# Substitutions in a minibinder against a DUF1830 protein

The target is a DUF1830 domain-containing protein from Oscillatoriaceae.

Target sequence: MIETCESSLATSVEEVLCFYTNASTEIQIIRIENTQNIKLERIVFPSEKLLFVGESKAQLEIYTGSKGKEMLFDTIPCASLKLKN

Starting binder sequence: DAARERFRRIFRSQQAALVALIKAGLADARTVRRWQRIMTDVERHSPERFTPREARRIFLSLGITAETLRAVRDRHKDAEAREFLRSAFGQ

The two are predicted to dock like this:
């Protein structure tokens, strides 16, 4: 019988409150894909900030370049972007 | 265009207000999740209709009032949070 603890399967989603700053000189497209159905996609201009809730295991994807031809520039774990009080 | 720029300006000030509220313990991740969902929908479907009045309506629907915002305004001294209070709540 599958007795594994539901919690050991990591099916519960740990969310973190994140605050990201575009410290570059380029316009960025920020994307996050959750395990299911909740997606964030935002344009963040140089020096602008973004407040969002993300899954702690998710990664923030940063794209730069022209619309329709953007290229992945970086990925950042949401856990590292936790808003500090 | 001008509508998109207005959307972004109001969004930025609204976000600054939320950050101030979070630091004061008057908003939390649940509030931000609800805000995030609403704003994603606004940006996708009707960003040109997003005005300071709509931004106020959205905050009120999240339980954030002018009194709540005034409670953090002088405490945090954030210029953009103050701008949101002025533009959206007439304060």
């Amino acid at each position: 019988m599958i007795e594994t603890c539901e919690s050991s399967l990591a099916t519960s989603v740990e969310e973190v409150l994140c605050f990201y700053t575009n410290a570059s000189t380029e316009i960025q497209i920020i994307r996050i894909e959750n395990t299911q159905n909740i997606k964030l996609e935002r344009i963040v201009f140089p020096s602008e900030k973004l407040l969002f809730v993300g899954e702690s295991k998710a990664q923030l994807e940063i794209y730069t370049g022209s619309k329709g031809k953007e290229m992945l520039f970086d990925t950042i774990p949401c856990a590292s972007l936790k808003l500090k009080n | 265009d001008a509508a998109r720029e207005r959307f972004r300006r109001i969004f930025r000030s609204q976000q600054a207000a939320l950050v101030a509220l979070i630091k004061a313990g008057l908003a939390d991740a649940r509030t931000v999740r609800r805000w995030q969902r609403i704003m994603t929908d606004v940006e996708r479907h009707s960003p040109e209709r997003f005005t300071p009045r709509e931004a106020r309506r959205i905050f009120l629907s999240l339980g954030i009032t002018a009194e709540t915002l005034r409670a953090v305004r002088d405490r945090h001294k954030d210029a953009e949070a103050r701008e949101f209070l002025r533009s959206a709540f007439g304060q």

All structures and binding outcomes here come from computation rather than measurement.

## Around target Arg42, Glu48 and Leu83

Is the effect of Thr40Val + Glu43Tyr on affinity positive, negative, or null?

Strongly negative, by prediction, so the starting sequence remains the working design. In the binder's helix 2, Glu43 forms a salt bridge with target Arg42, while Thr40 grazes target Leu40. The variant cannot be placed reliably on the target. It gives up both a charge and a small polar side chain, and their effects cannot be separated.

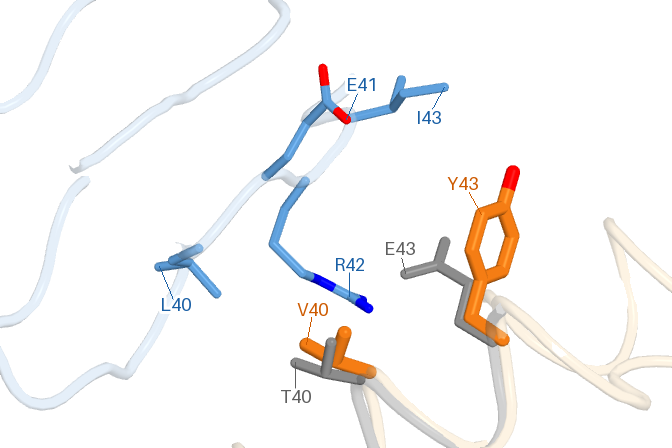
Thr40Val + Glu43Tyr is laid onto the earlier pose, with old side chains gray, new ones orange, and target residues, including Leu40 and Arg42, blue. These views use one predicted model apiece and draw its polar contacts as dashes; a bond that most other predictions lack is treated as absent in the text.

Does Ile22Tyr + Lys23Ala count as a gain, a loss, or neutral for binding?

A large predicted loss. Binder Ile22, in helix 1, nestles among target Leu17, Leu51 and Leu83, whereas binder Lys23 only brushes target Lys84 and Asn85. No dependable complex emerges afterward. Tyrosine may be too bulky and polar for that leucine cluster, though losing the lysine could contribute.

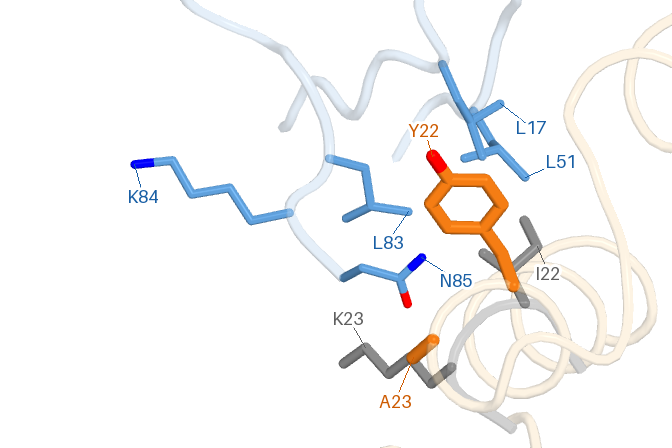
Ile22Tyr + Lys23Ala is shown with target Leu17, Leu51, Leu83, Lys84 and Asn85.

How would Phe7Glu + Arg8Met change the binder's engagement with the target?

It is expected to weaken engagement sharply, leaving the bound arrangement uncertain. In the working design, Arg8 of helix 1 lies against target Phe45 and pairs with target Glu48, while Phe7 skims target Arg42. Methionine can mimic arginine's nonpolar stem but not its charge, which may be part of the cost.

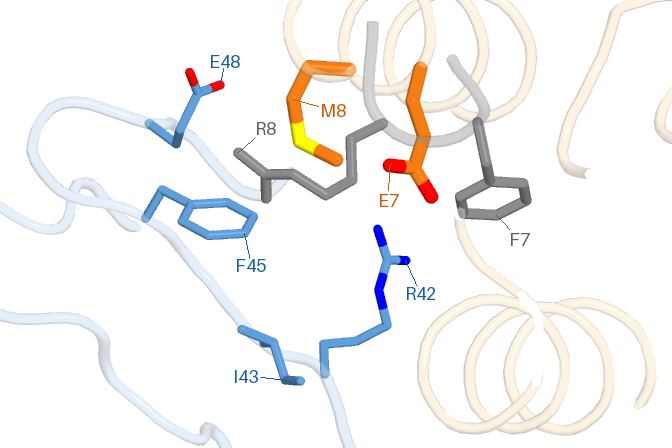
Phe7Glu + Arg8Met appears with target Arg42, Phe45 and Glu48.

Does Arg8Glu + Phe11Glu push affinity up or down?

Far down, in the model, with no trustworthy placement. The first substitution puts a negative charge where binder Arg8 pairs with target Glu48. The second replaces a helix 1 ring that rests on target Arg42 and Leu50. Charge repulsion and lost nonpolar contact are both plausible causes.

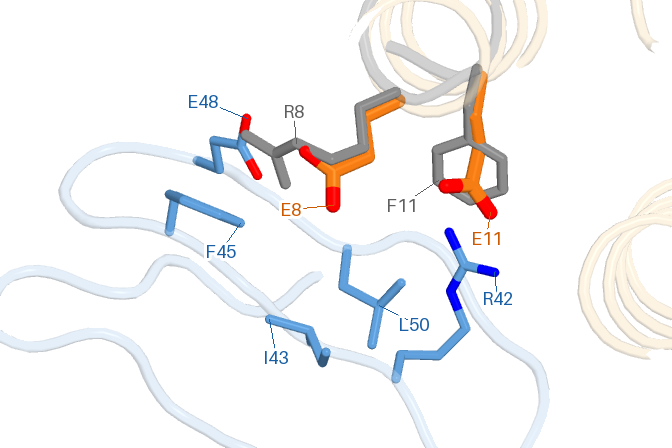
Arg8Glu + Phe11Glu is overlaid on the earlier pose beside target Arg42, Phe45, Glu48 and Leu50.

## The strand carrying target Leu51

If the Gln15Asp variant were built, would it beat the working design?

Probably not; it is predicted to fall far short. Binder Gln15, in helix 1, hydrogen-bonds to the backbone of target Lys49 and Leu51 and lies against target Leu50 and Leu51. The variant finds no convincing fit. Aspartate is shorter, charged and lacks the amide's hydrogen-bond donor, so it probably cannot satisfy this strand's backbone.

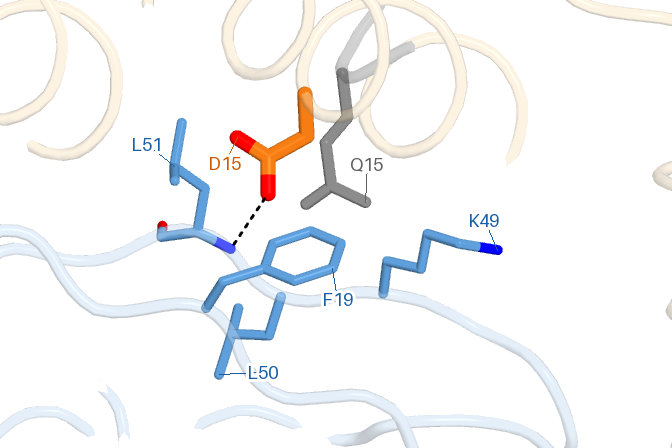
Gln15Asp is shown with target Phe19, Lys49, Leu50 and Leu51.

Does Leu18Val make the binder bind better?

No, predicted binding is much worse, and the complex is left unresolved. Binder Leu18 reaches from helix 1 to target Leu51. Valine is also nonpolar, but it is shorter and less comfortable in a helix, so either reach or helix stability may suffer.

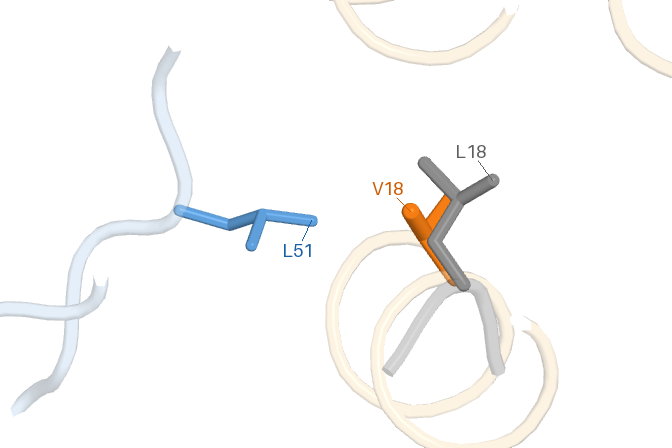
Leu18Val is superimposed on the earlier pose next to target Leu51.

Is the effect of Val19Ile + Trp35Tyr positive, negative, or null?

The computed effect is heavily negative. Binder Val19 contacts target Phe19 and Leu51 from helix 1, and binder Trp35 meets the same leucine from helix 2. Both substitutions look conservative, yet no reliable binding mode remains. The fit around this leucine may depend on exact shape, although neither substitution can be singled out.

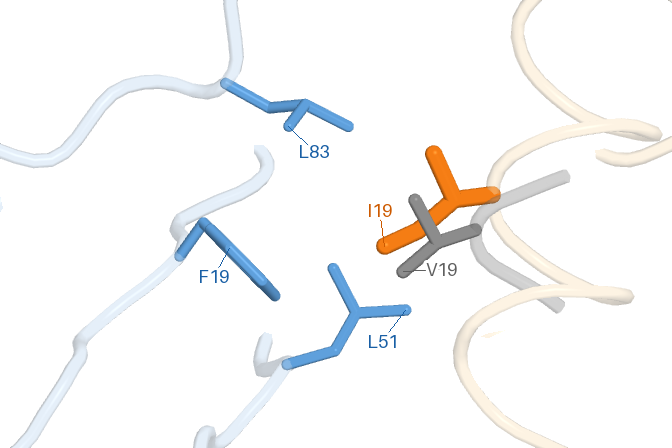
Val19Ile appears with target Phe19, Leu51 and Leu83.

Is Gln15Glu + Ile22Glu a gain, a loss, or neutral?

A severe loss in modelled binding, with no clear position for the binder. Glutamate keeps the length of binder Gln15 but cannot donate a hydrogen bond to the target backbone. In place of binder Ile22, it brings charge to target Leu17, Leu51 and Leu83. Either mismatch could be costly.

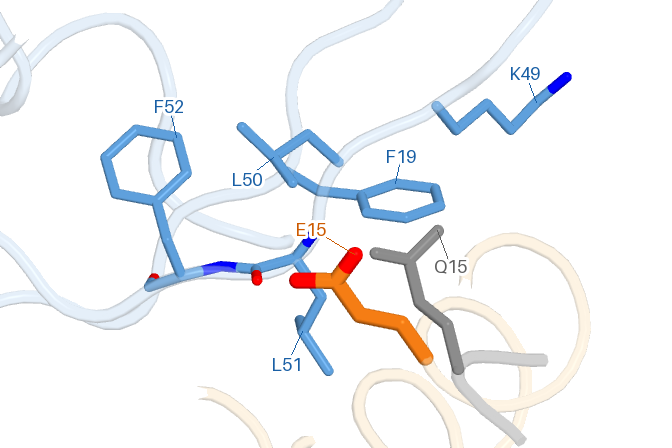
Gln15Glu is laid onto the earlier pose near target Lys49, Leu50 and Leu51.

## The charged flanks and neighboring strands

How would Thr40Phe change engagement?

It leaves predicted engagement about the same, and the working design keeps its threonine. Binder Thr40 has only a glancing contact with target Leu40, and phenylalanine has similarly faint ones with target Glu41 and Arg42. There seems to be room for a ring here, but little for it to grip.

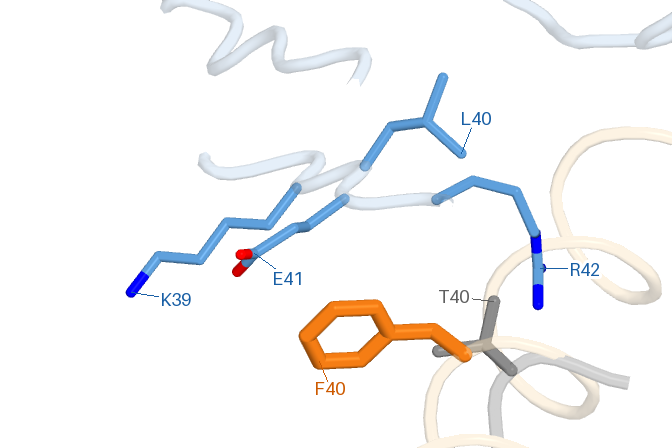
Thr40Phe is shown with target Leu40, Glu41 and Arg42.

Which way does Arg8Lys + Gln15Phe move affinity?

Steeply down, according to the prediction, and the new contacts cannot be established. Lysine retains the positive charge that binder Arg8 offers target Glu48. Phenylalanine, however, cannot reproduce the hydrogen bonds from binder Gln15 to target Lys49 and Leu51. That echoes Gln15Asp, without excluding a cost from the lysine.

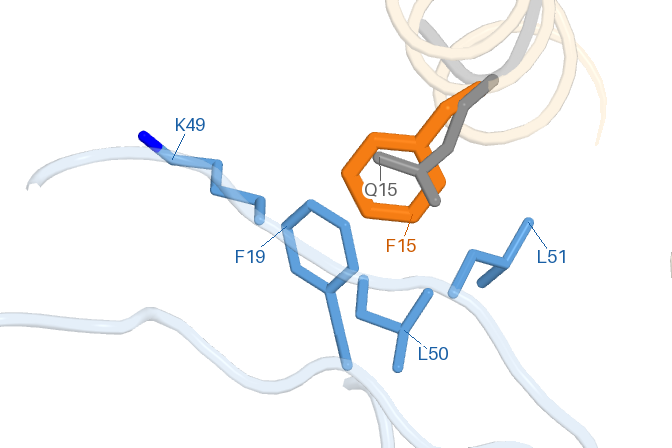
Gln15Phe is overlaid on the earlier pose beside target Phe19, Lys49, Leu50 and Leu51.

Would a Glu43Asp variant outdo the working design at binding?

Most likely, yes: predicted binding improves, and Asp43 enters the working design. Both acids form a salt bridge with target Arg42, while the bridge between binder Arg12 and target Glu48 disappears. The shorter acid may hold its partner with less flexibility, but the contacts alone do not explain the gain.

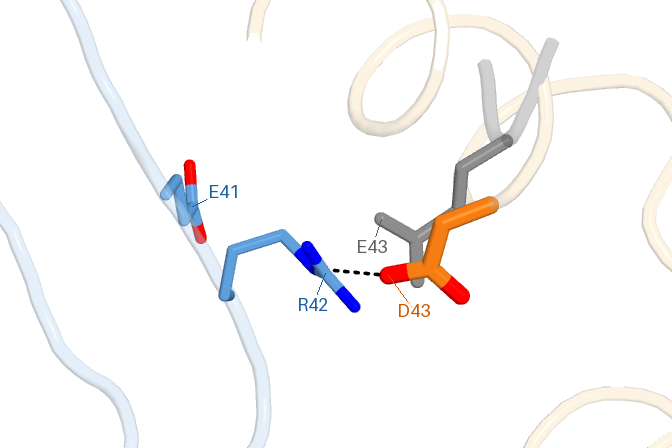
Glu43Asp appears with target Glu41 and Arg42.

Does Val32Pro + Arg33Lys improve binding?

No, it is computed to bind far worse, with no credible docked arrangement. In helix 2, binder Val32 sits against target Leu17, Leu51, Phe52 and Val53, and binder Arg33 pairs with target Glu15. Proline may distort the helix at this closely fitted spot, and lysine, though still positive, has less reach.

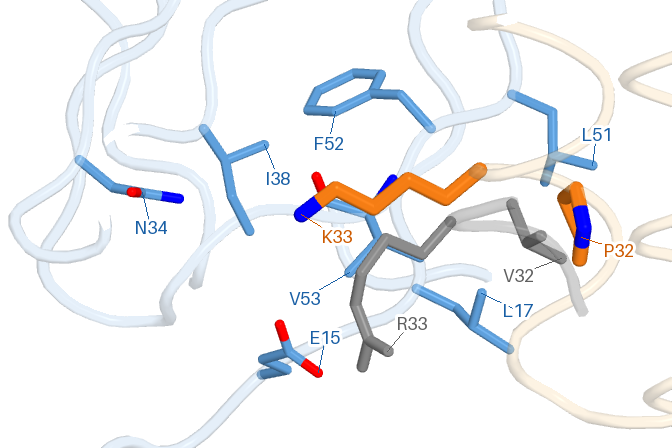
Val32Pro + Arg33Lys is superimposed on the earlier pose with target Glu15, Leu17, Leu51, Phe52 and Val53.

Is the effect of Asp43Glu + Ala79Glu positive, negative, or null?

Negative, as modelled, so the working design stands. Binder Glu43 keeps the bridge to target Arg42, and binder Arg12 regains target Glu48. Binder position 79, in helix 5, has no steady contact with either side chain. The result agrees with the earlier preference for aspartate over glutamate, though Ala79Glu may also matter.

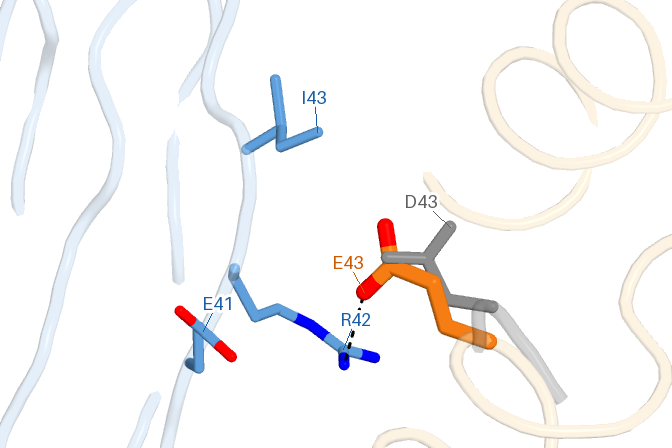
Asp43Glu is shown with target Glu41, Arg42 and Ile43.

Should Arg8Trp be called a gain, a loss, or neutral?

A predicted loss. Tryptophan gives up arginine's contacts with target Phe45 and Glu48 and merely brushes target Ile43. Binder Phe11 also leaves target Arg42 and Leu50, and binder Asp43 loses its salt bridge. New links, from binder Arg12 to target Glu48 and from binder Thr40 to target Arg42, apparently fail to compensate.

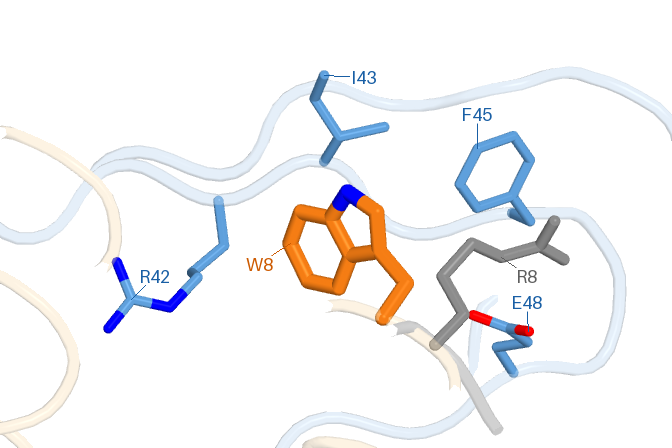
Arg8Trp appears with target Arg42, Ile43, Phe45 and Glu48.

## Along helix 2, from target Glu15 to Arg42

What would Ala29Ile + His76Asp do to engagement?

It strengthens modelled engagement, and both substitutions join the working design. Binder Ala29 touches only target Leu17, whereas isoleucine also reaches target Glu15, Val16 and Val53. Binder position 76, in a loop, has no lasting contact before or after. Elsewhere, binder Arg12 recovers target Glu48, while binder Phe11 and Val32 lose target Arg42 and Phe52, respectively. Broader nonpolar coverage is a plausible explanation, but Ala29Ile is not tested alone.

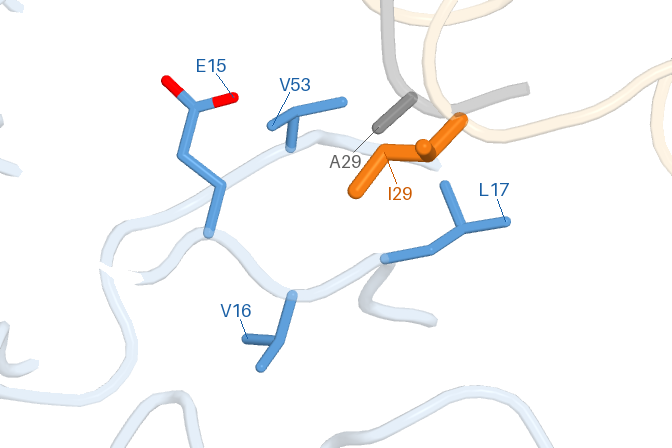
Ala29Ile is shown with target Glu15, Val16, Leu17 and Val53.

Does Gln15Glu + Arg33Leu send affinity up or down?

Down by a wide margin, in the prediction, and the bound geometry becomes uncertain. The binder loses the Gln15 amide that bonds to the target backbone, along with the Arg33 charge that pairs with target Glu15. Both losses could count, and the substitutions carried forward do not offset them.

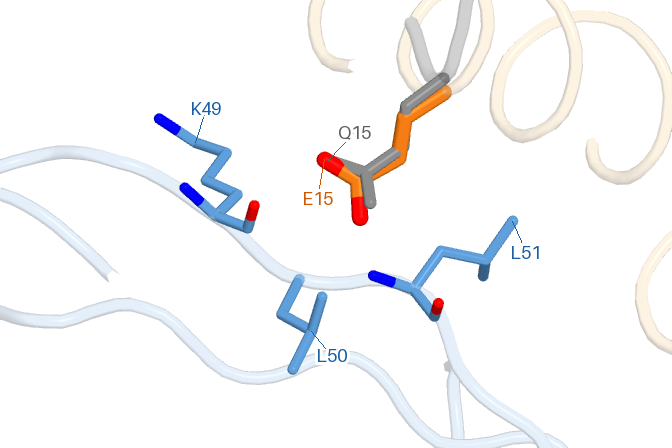
Gln15Glu is laid onto the earlier pose beside target Lys49, Leu50 and Leu51.

Once built, would Arg8Lys + Ile29Lys beat the working design?

Probably not; it is expected to fall short. Binder Lys8 still touches target Phe45 and Glu48 but lacks arginine's salt bridge. Binder Lys29 keeps contact with target Val16, Leu17 and Val53 and hydrogen-bonds to the backbone of target Glu15, while binder Val32 regains target Phe52. The missing bridge, or a charge on a largely nonpolar patch, may outweigh those additions.

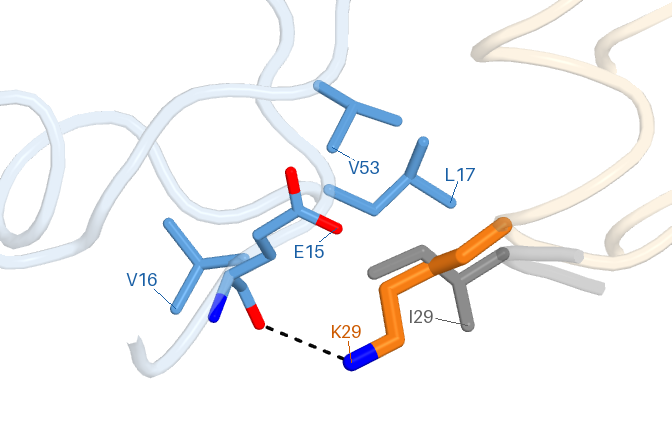
Ile29Lys appears with target Glu15, Val16, Leu17 and Val53.

Does Asp43Met + Ala66Pro make the binder bind better?

Yes, predicted binding goes up, and both substitutions are kept. Binder Met43 lies against target Arg42, replacing the salt bridge. Binder position 66, in helix 4, makes no persistent target contact either way. An exposed charge pair may be worth less than contact along arginine's long side chain, but proline could also act through the binder's fold.

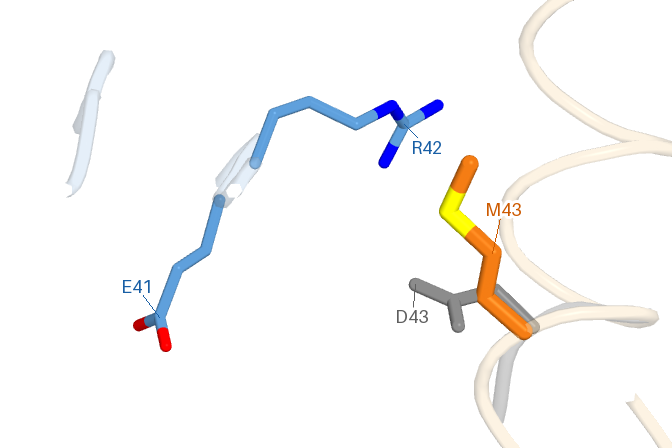
Asp43Met is shown with target Glu41 and Arg42.

## The whole interface

The best design overall carries Ala29Ile + Glu43Met + Ala66Pro + His76Asp and is predicted to bind far better than the starting one, with a confidently modelled interface.

Final sequence: DAARERFRRIFRSQQAALVALIKAGLADIRTVRRWQRIMTDVMRHSPERFTPREARRIFLSLGITPETLRAVRDRDKDAEAREFLRSAFGQ

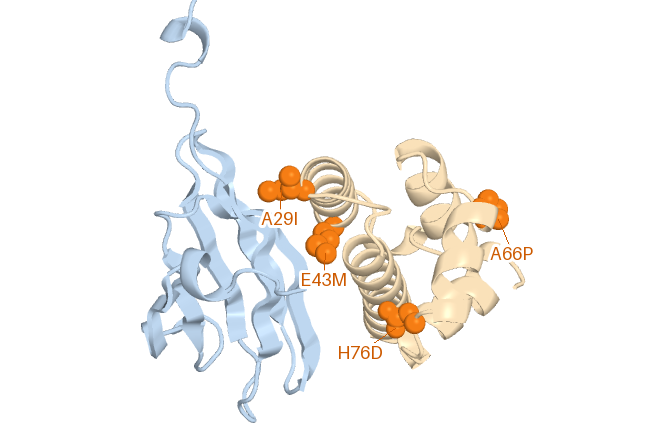
The whole final complex has the target in pale blue and the binder in pale orange, with side chains that differ from the start as orange spheres.

What does this target want from a binder?

The predictions favor two helices that cover the nonpolar surface around target Leu17, Leu51 and Val53, using binder Leu18, Val19, Ile22, Ile29, Val32 and Trp35. They also favor amides that bond to the target's strand backbone: binder Gln15, whose every replacement accompanies a large predicted loss, and presumably binder Gln36, which bonds to target Val53 but is never varied.

At the flanks, the favored design has arginines at binder positions 8 and 33, facing target Glu48 and Glu15. There is more freedom near target Arg42. Binder Thr40 ends up hydrogen-bonded to it, though phenylalanine is tolerated in the starting design, and binder position 43 does well with aspartate or, alongside Ala66Pro, methionine.

The predictions argue against shortening binder Leu18, removing the Gln15 amide, or exchanging Arg8 for tryptophan. Less directly, paired substitutions warn against charged or bulky polar groups on the nonpolar patch, an acid facing target Glu48, and proline at binder position 32.